A leucine near the end of a helix, with a loop proline just beyond it, marked the centre of the binding site on an acetyltransferase from Colletotrichum. A nanobody (VHH) against this site was mutated stepwise, and each candidate was compared with the best so far, called the working design. All structures and binding effects described here were computed, not measured.

The target sequence was: MPTSSALILKPATLEDVPALTEVWFAAFAHDPEISRLWPDTPRVRAWWDDANRGDILGKPFQRFVKVVDPGAADARGRPRIAAWAKWDTSMPAERGRRYPSWCEDMPAEVCDAFIGKEEKERGRVMGDEAHYCELPLHPVRVAC

The starting nanobody was: EVQLVESGGGLVQAGGSLRLSCVASGITVEESMLAWYRQPPGNERDWVATIDGDTLYYADSVKGRFTVSRDNAKNTLYLQMNSLEPEDTATYYCWDYLEFIWGQGTLVTVSS

Here is the predicted structure of the unmutated complex.
């Protein structure tokens, strides 16, 4: 029988949200572009918690999934989340605003420019087709 | 294999009450994260309420009027709707966050 260190794919829940934020910051700690947009402060962590909680509750077209390492525990004693991603199954007309308003610790003008550039590139590459591409939020990338 | 079946919809006068049921099979409601959504005629589905373990979440538009609950013995999710208004008219759906499955919906019409 193979070892029990195999990773397990499971839906993420509201209970996972603080751990999803922890994994996100750990994954991007050394990326200066990401760290500029999302500095690691208590306000930005709360902002991420609120953003992900809102998406889970109100956007059923966004499927949050986690990869669990059953051989390790997080700071709360729960099985460690090694990675997570969200899939967006919406048509463009369904999508709505991708992120809530930026919090005080975030550079609003730079964040707006980043999102505008990203949306323009998505429109150029994907057109008006339905697609499942979203920004990967952990080390195991999900390509758009 | 996983199914959610809503029932209990109907016509009710404004100010009235109605209880919706969502009977689950293939999952255990006690261990699931479940929600009620509603779709007003000609509109998108809107989130109404969620139950996750012992924690309850409600949309601002229904707080104080609607209560989500479950009966583990019957494997059923409930939505108690009180003080109904015409704006509550919609098809109500239950949703399983873990299985990504909708029920078929039950229509609630609130007349003035």

Residues were numbered sequentially along each chain, without an antibody numbering scheme. In the starting model, target L57 was surrounded by binder Y37, W47, T50, Y57 and Y97, while target P60 lay against binder Y37, W95 and W102. The nanobody's CDR loops also reached a second stretch of the target, from P11 to E15.

The first candidate carried M33Y in CDR1, where the methionine rested against target T13 and L14. The predicted effect was negative. The tyrosine variant could not be placed reliably on the target, perhaps because a rigid ring was too bulky for a space that suited a flexible chain.

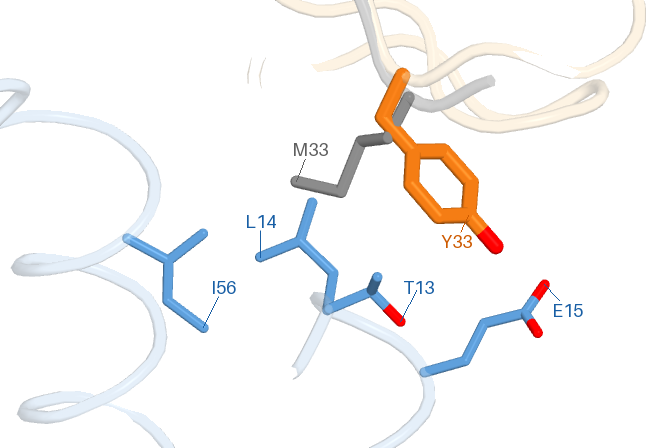
M33Y is shown near target T13, L14, E15 and I56, with the old side chain gray, the new one orange and target residues blue. Throughout, dashed lines are the polar contacts of just the one model drawn; a bond that most other predictions lack is treated as absent in the text.

Y57S, in CDR2, replaced a binder tyrosine that touched target L14 and L57. Predicted binding was reduced, and no dependable arrangement of the complex emerged. Serine was probably too small and polar to cover these leucines.

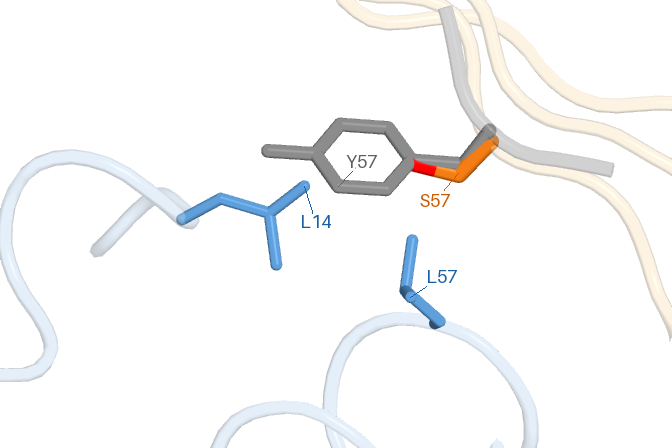
Binder mutation Y57S is shown with target L14 and L57.

D52E lengthened a CDR2 aspartate that only grazed target L14 and E15. This mutation was predicted to be advantageous and entered the working design. The glutamate hydrogen-bonded to target T13 and the backbone of E15 and lay against L14, while binder Y37 and W47 gained contact with target G58. The extra reach apparently outweighed the cost of placing a negative charge near target E15.

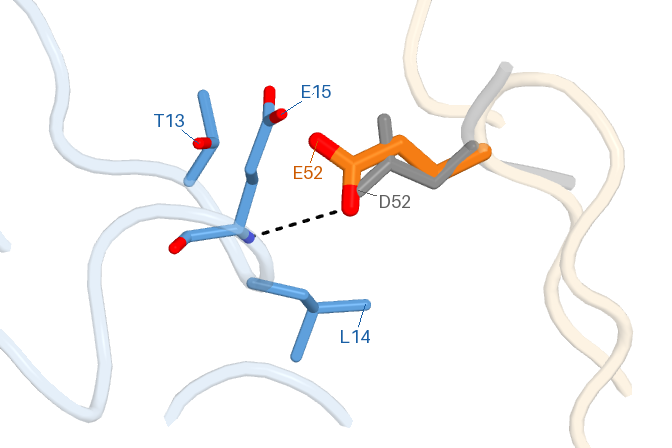
D52E is shown beside target T13, L14 and E15.

M33Q exchanged the methionine against target T13 and L14 for a polar chain of similar length. Predicted affinity was lower, so methionine stayed. The glutamine touched target L14 and hydrogen-bonded to its backbone, but no longer met T13. In this setting, the new bond may not have repaid the cost of stripping water from the amide.

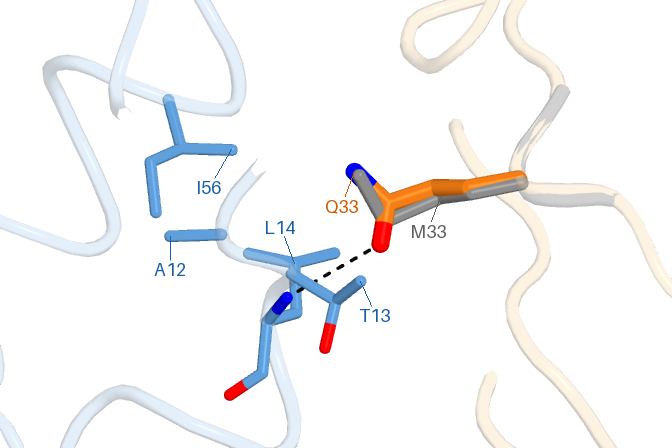
M33Q is shown with target A12, T13, L14 and I56.

G53K added a side chain at a CDR2 position that had no consistent contact with the target. Predicted binding was improved, and the working design became D52E/G53K. The lysine formed a salt bridge with target E15, plausibly also easing repulsion from binder E52. Nearby contacts shifted: binder Y97 traded its hydrogen bond to the backbone of target L57 for one to A12 and settled against A12 and T13, while binder M33 lost touch with T13.

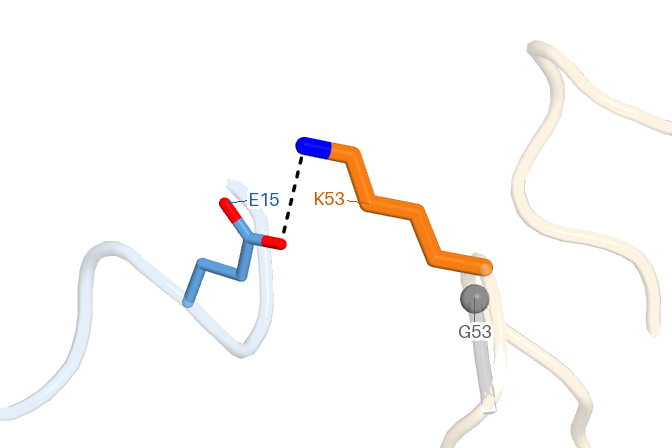
G53K is shown with target E15.

E52F put an aromatic ring in place of the glutamate that hydrogen-bonded to target T13 and the E15 backbone. The predicted effect was strongly negative. Losing those bonds may have mattered while binder position 33 was still methionine, but with no reliable model of the complex the cause remained uncertain.

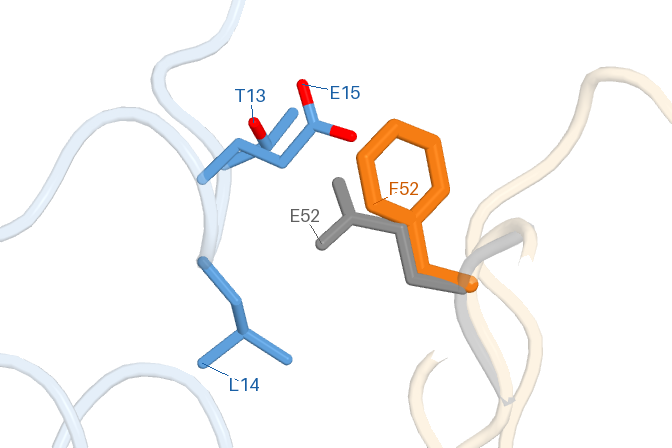
E52F is overlaid on the working design's pose, beside target T13, L14 and E15.

T28D/M33Q changed a CDR1 threonine with no lasting target contact, together with the methionine resting on target L14. Predicted binding was essentially unchanged, and the pair was not adopted. Binder D28 made no lasting contact either, Q33 bonded to the backbone of target L14, and binder E52 and Y57 gained contacts. A busier interface thus brought no evident benefit.

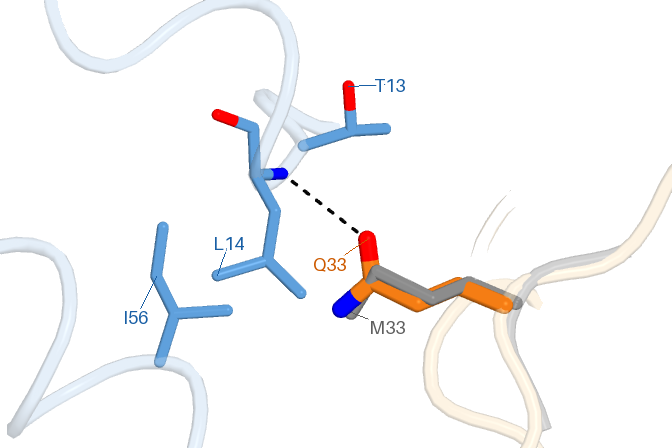
The M33Q mutation of T28D/M33Q is shown with target T13, L14 and I56.

M33Q was then tried alone in the D52E/G53K design, again replacing the methionine on target L14. It was predicted to impair binding. The backbone hydrogen bond reappeared, but binder Y97 lost contact with target T13. The comparison suggested that T28D had offset a penalty from glutamine, although no direct contact explained how.

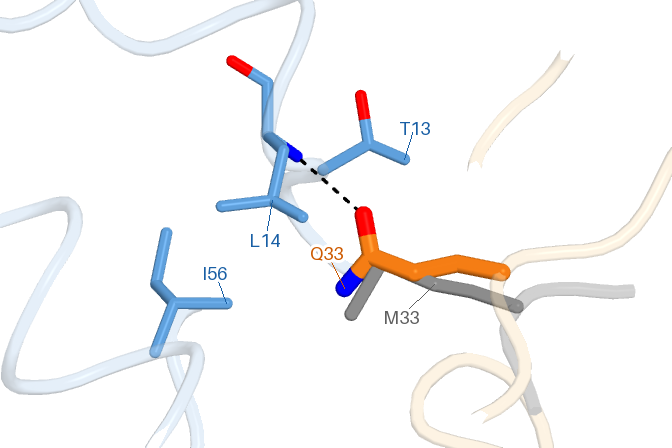
M33Q is shown near target T13, L14 and I56.

Y57H/Y97H replaced two binder tyrosines. Y57 covered target L14 and L57, while Y97 in CDR3 touched target A12, T13 and I56 and bonded to the A12 backbone. Together the mutations were predicted to be damaging. Binder H57 still met both leucines, but H97 left target A12 and T13, bonding to the I56 backbone and leaning on L57. Smaller, more polar rings may have filled the site less well, though neither mutation could be blamed separately.

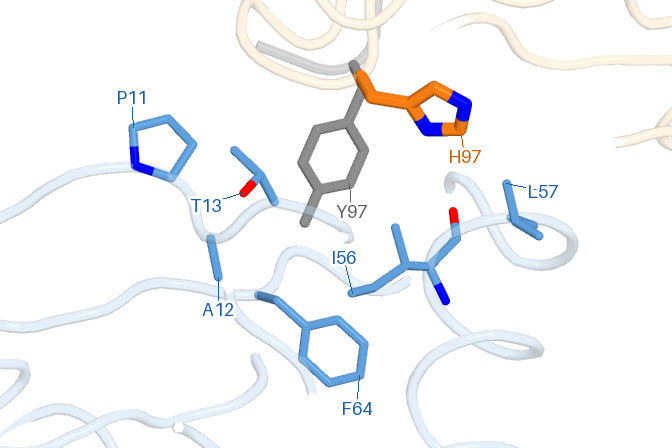
Y97H is shown among target P11, A12, T13, I56, L57 and F64.

L98Y enlarged the CDR3 leucine that sat against target P11. The candidate had lower predicted affinity. The tyrosine reached both P11 and T13, but binder Y97 lost its contact with T13, and binder E52 lost its bond to the target E15 backbone. The larger ring seemed to gain ground at its neighbours' expense.

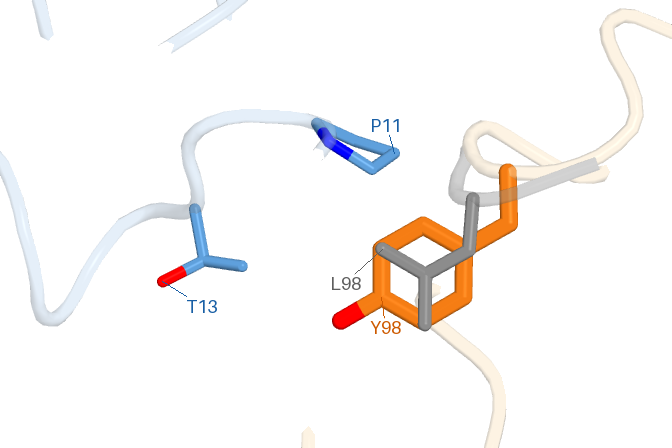
L98Y is shown with target P11 and T13.

L98M/F100T altered the same leucine along with a CDR3 phenylalanine that touched target P60, F61, R63 and T89. The pair was predicted to be tolerated, with no clear gain, so the working design stood. Binder M98 contacted target P11 and T13, whereas T100 only brushed R63. Either the phenylalanine contributed less than its contacts implied, or new contacts from binder M98, E52 and Y57 compensated for its loss.

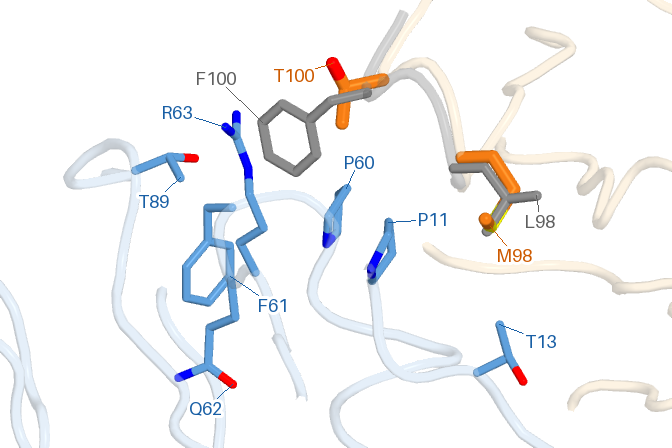
L98M/F100T is shown with target P11, T13, P60, F61, Q62, R63 and T89.

W95L/L98I changed the binder residues lying against target P60 and P11, respectively. Predicted binding was reduced. The new leucine had no steady hold on the target, the isoleucine merely skimmed P11 and T13, and binder Y97 came away from target A12 and T13. Poorer coverage of the prolines was a likely cause, but the two mutations' effects could not be separated.

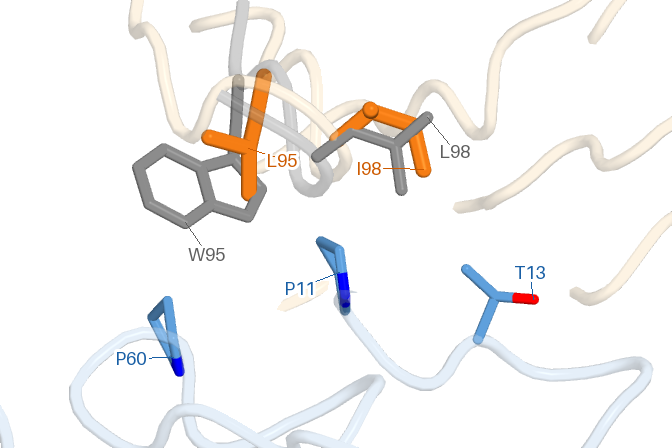
W95L/L98I is shown with target P11, T13 and P60.

Y97D substituted a short acid for the tyrosine that spanned target A12, T13 and I56. Predicted affinity was much lower. The aspartate scarcely reached I56, and binder L98 lost contact with target P11. The mutation probably removed a bridge between the two stretches of the site while leaving a charge beside nonpolar surface.

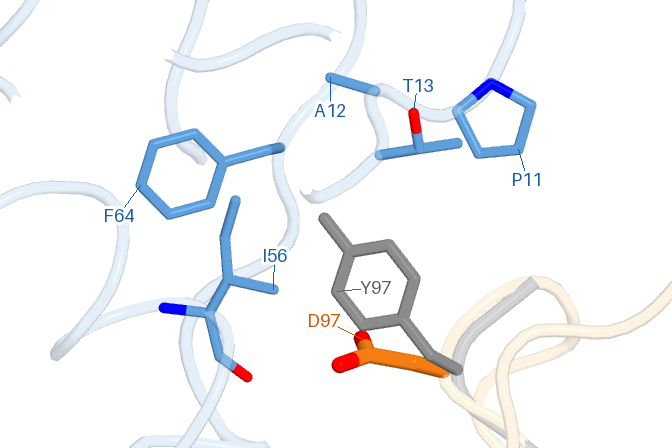
Y97D is shown among target P11, A12, T13, I56 and F64.

L98N replaced the leucine on target P11 with a polar residue of similar size. Its predicted effect was negative. The asparagine made only glancing contact with target P11 and T13, and binder E52 lost its hydrogen bonds to the target. An amide was presumably a poor partner for proline's nonpolar ring.

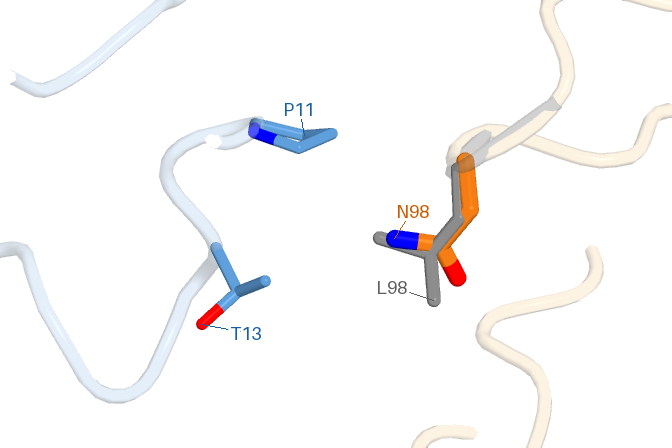
L98N is shown beside target P11 and T13.

M33Q/E52F replaced both the methionine on target L14 and the glutamate bonded to target T13 and the E15 backbone. The combination was predicted to improve binding and was adopted, although each mutation alone had been unfavorable in the same background. Binder Q33 hydrogen-bonded to the backbone of target L14, and F52 lay across T13, L14 and E15. The two positions may have exchanged roles, with glutamine supplying the polar anchor and phenylalanine the nonpolar cover, without a negative charge next to target E15.

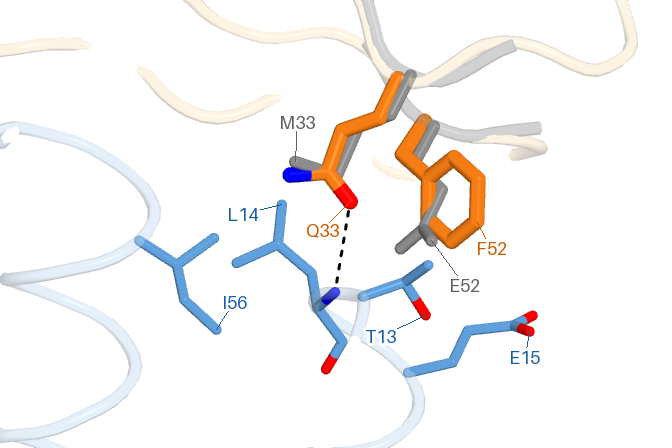
M33Q/E52F is shown with target T13, L14, E15 and I56.

The best design overall differed from the start by M33Q/D52F/G53K. Its predicted binding was greatly improved over the starting nanobody's, and its interface was modelled with confidence.

Its sequence was: EVQLVESGGGLVQAGGSLRLSCVASGITVEESQLAWYRQPPGNERDWVATIFKDTLYYADSVKGRFTVSRDNAKNTLYLQMNSLEPEDTATYYCWDYLEFIWGQGTLVTVSS

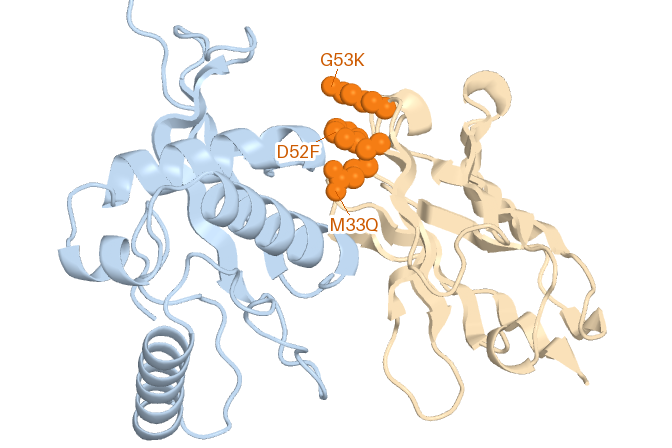
The whole final complex is shown with the target pale blue, the binder pale orange and side chains that differ from the start as orange spheres.

Taken together, the predictions favored a largely aromatic binder surface over target L14, I56, L57 and P60. Binder Y57 and Y97 fared poorly when replaced by small polar residues, and W95 was lost only in an unfavorable pair. Binder Y37, W47, T50 and W102 completed this surface but were never varied. Against target P11, binder position 98 favored leucine over tyrosine or asparagine, while methionine there was tolerated alongside F100T.

The predicted gains came around target T13 to E15. This stretch favored lysine at binder position 53 to pair with E15, and one hydrogen-bonding and one nonpolar side chain at positions 33 and 52, best supplied by Q33 with F52. The predictions argued against making both of those positions polar or both nonpolar, against tyrosine at 33, and strongly against aspartate at 97.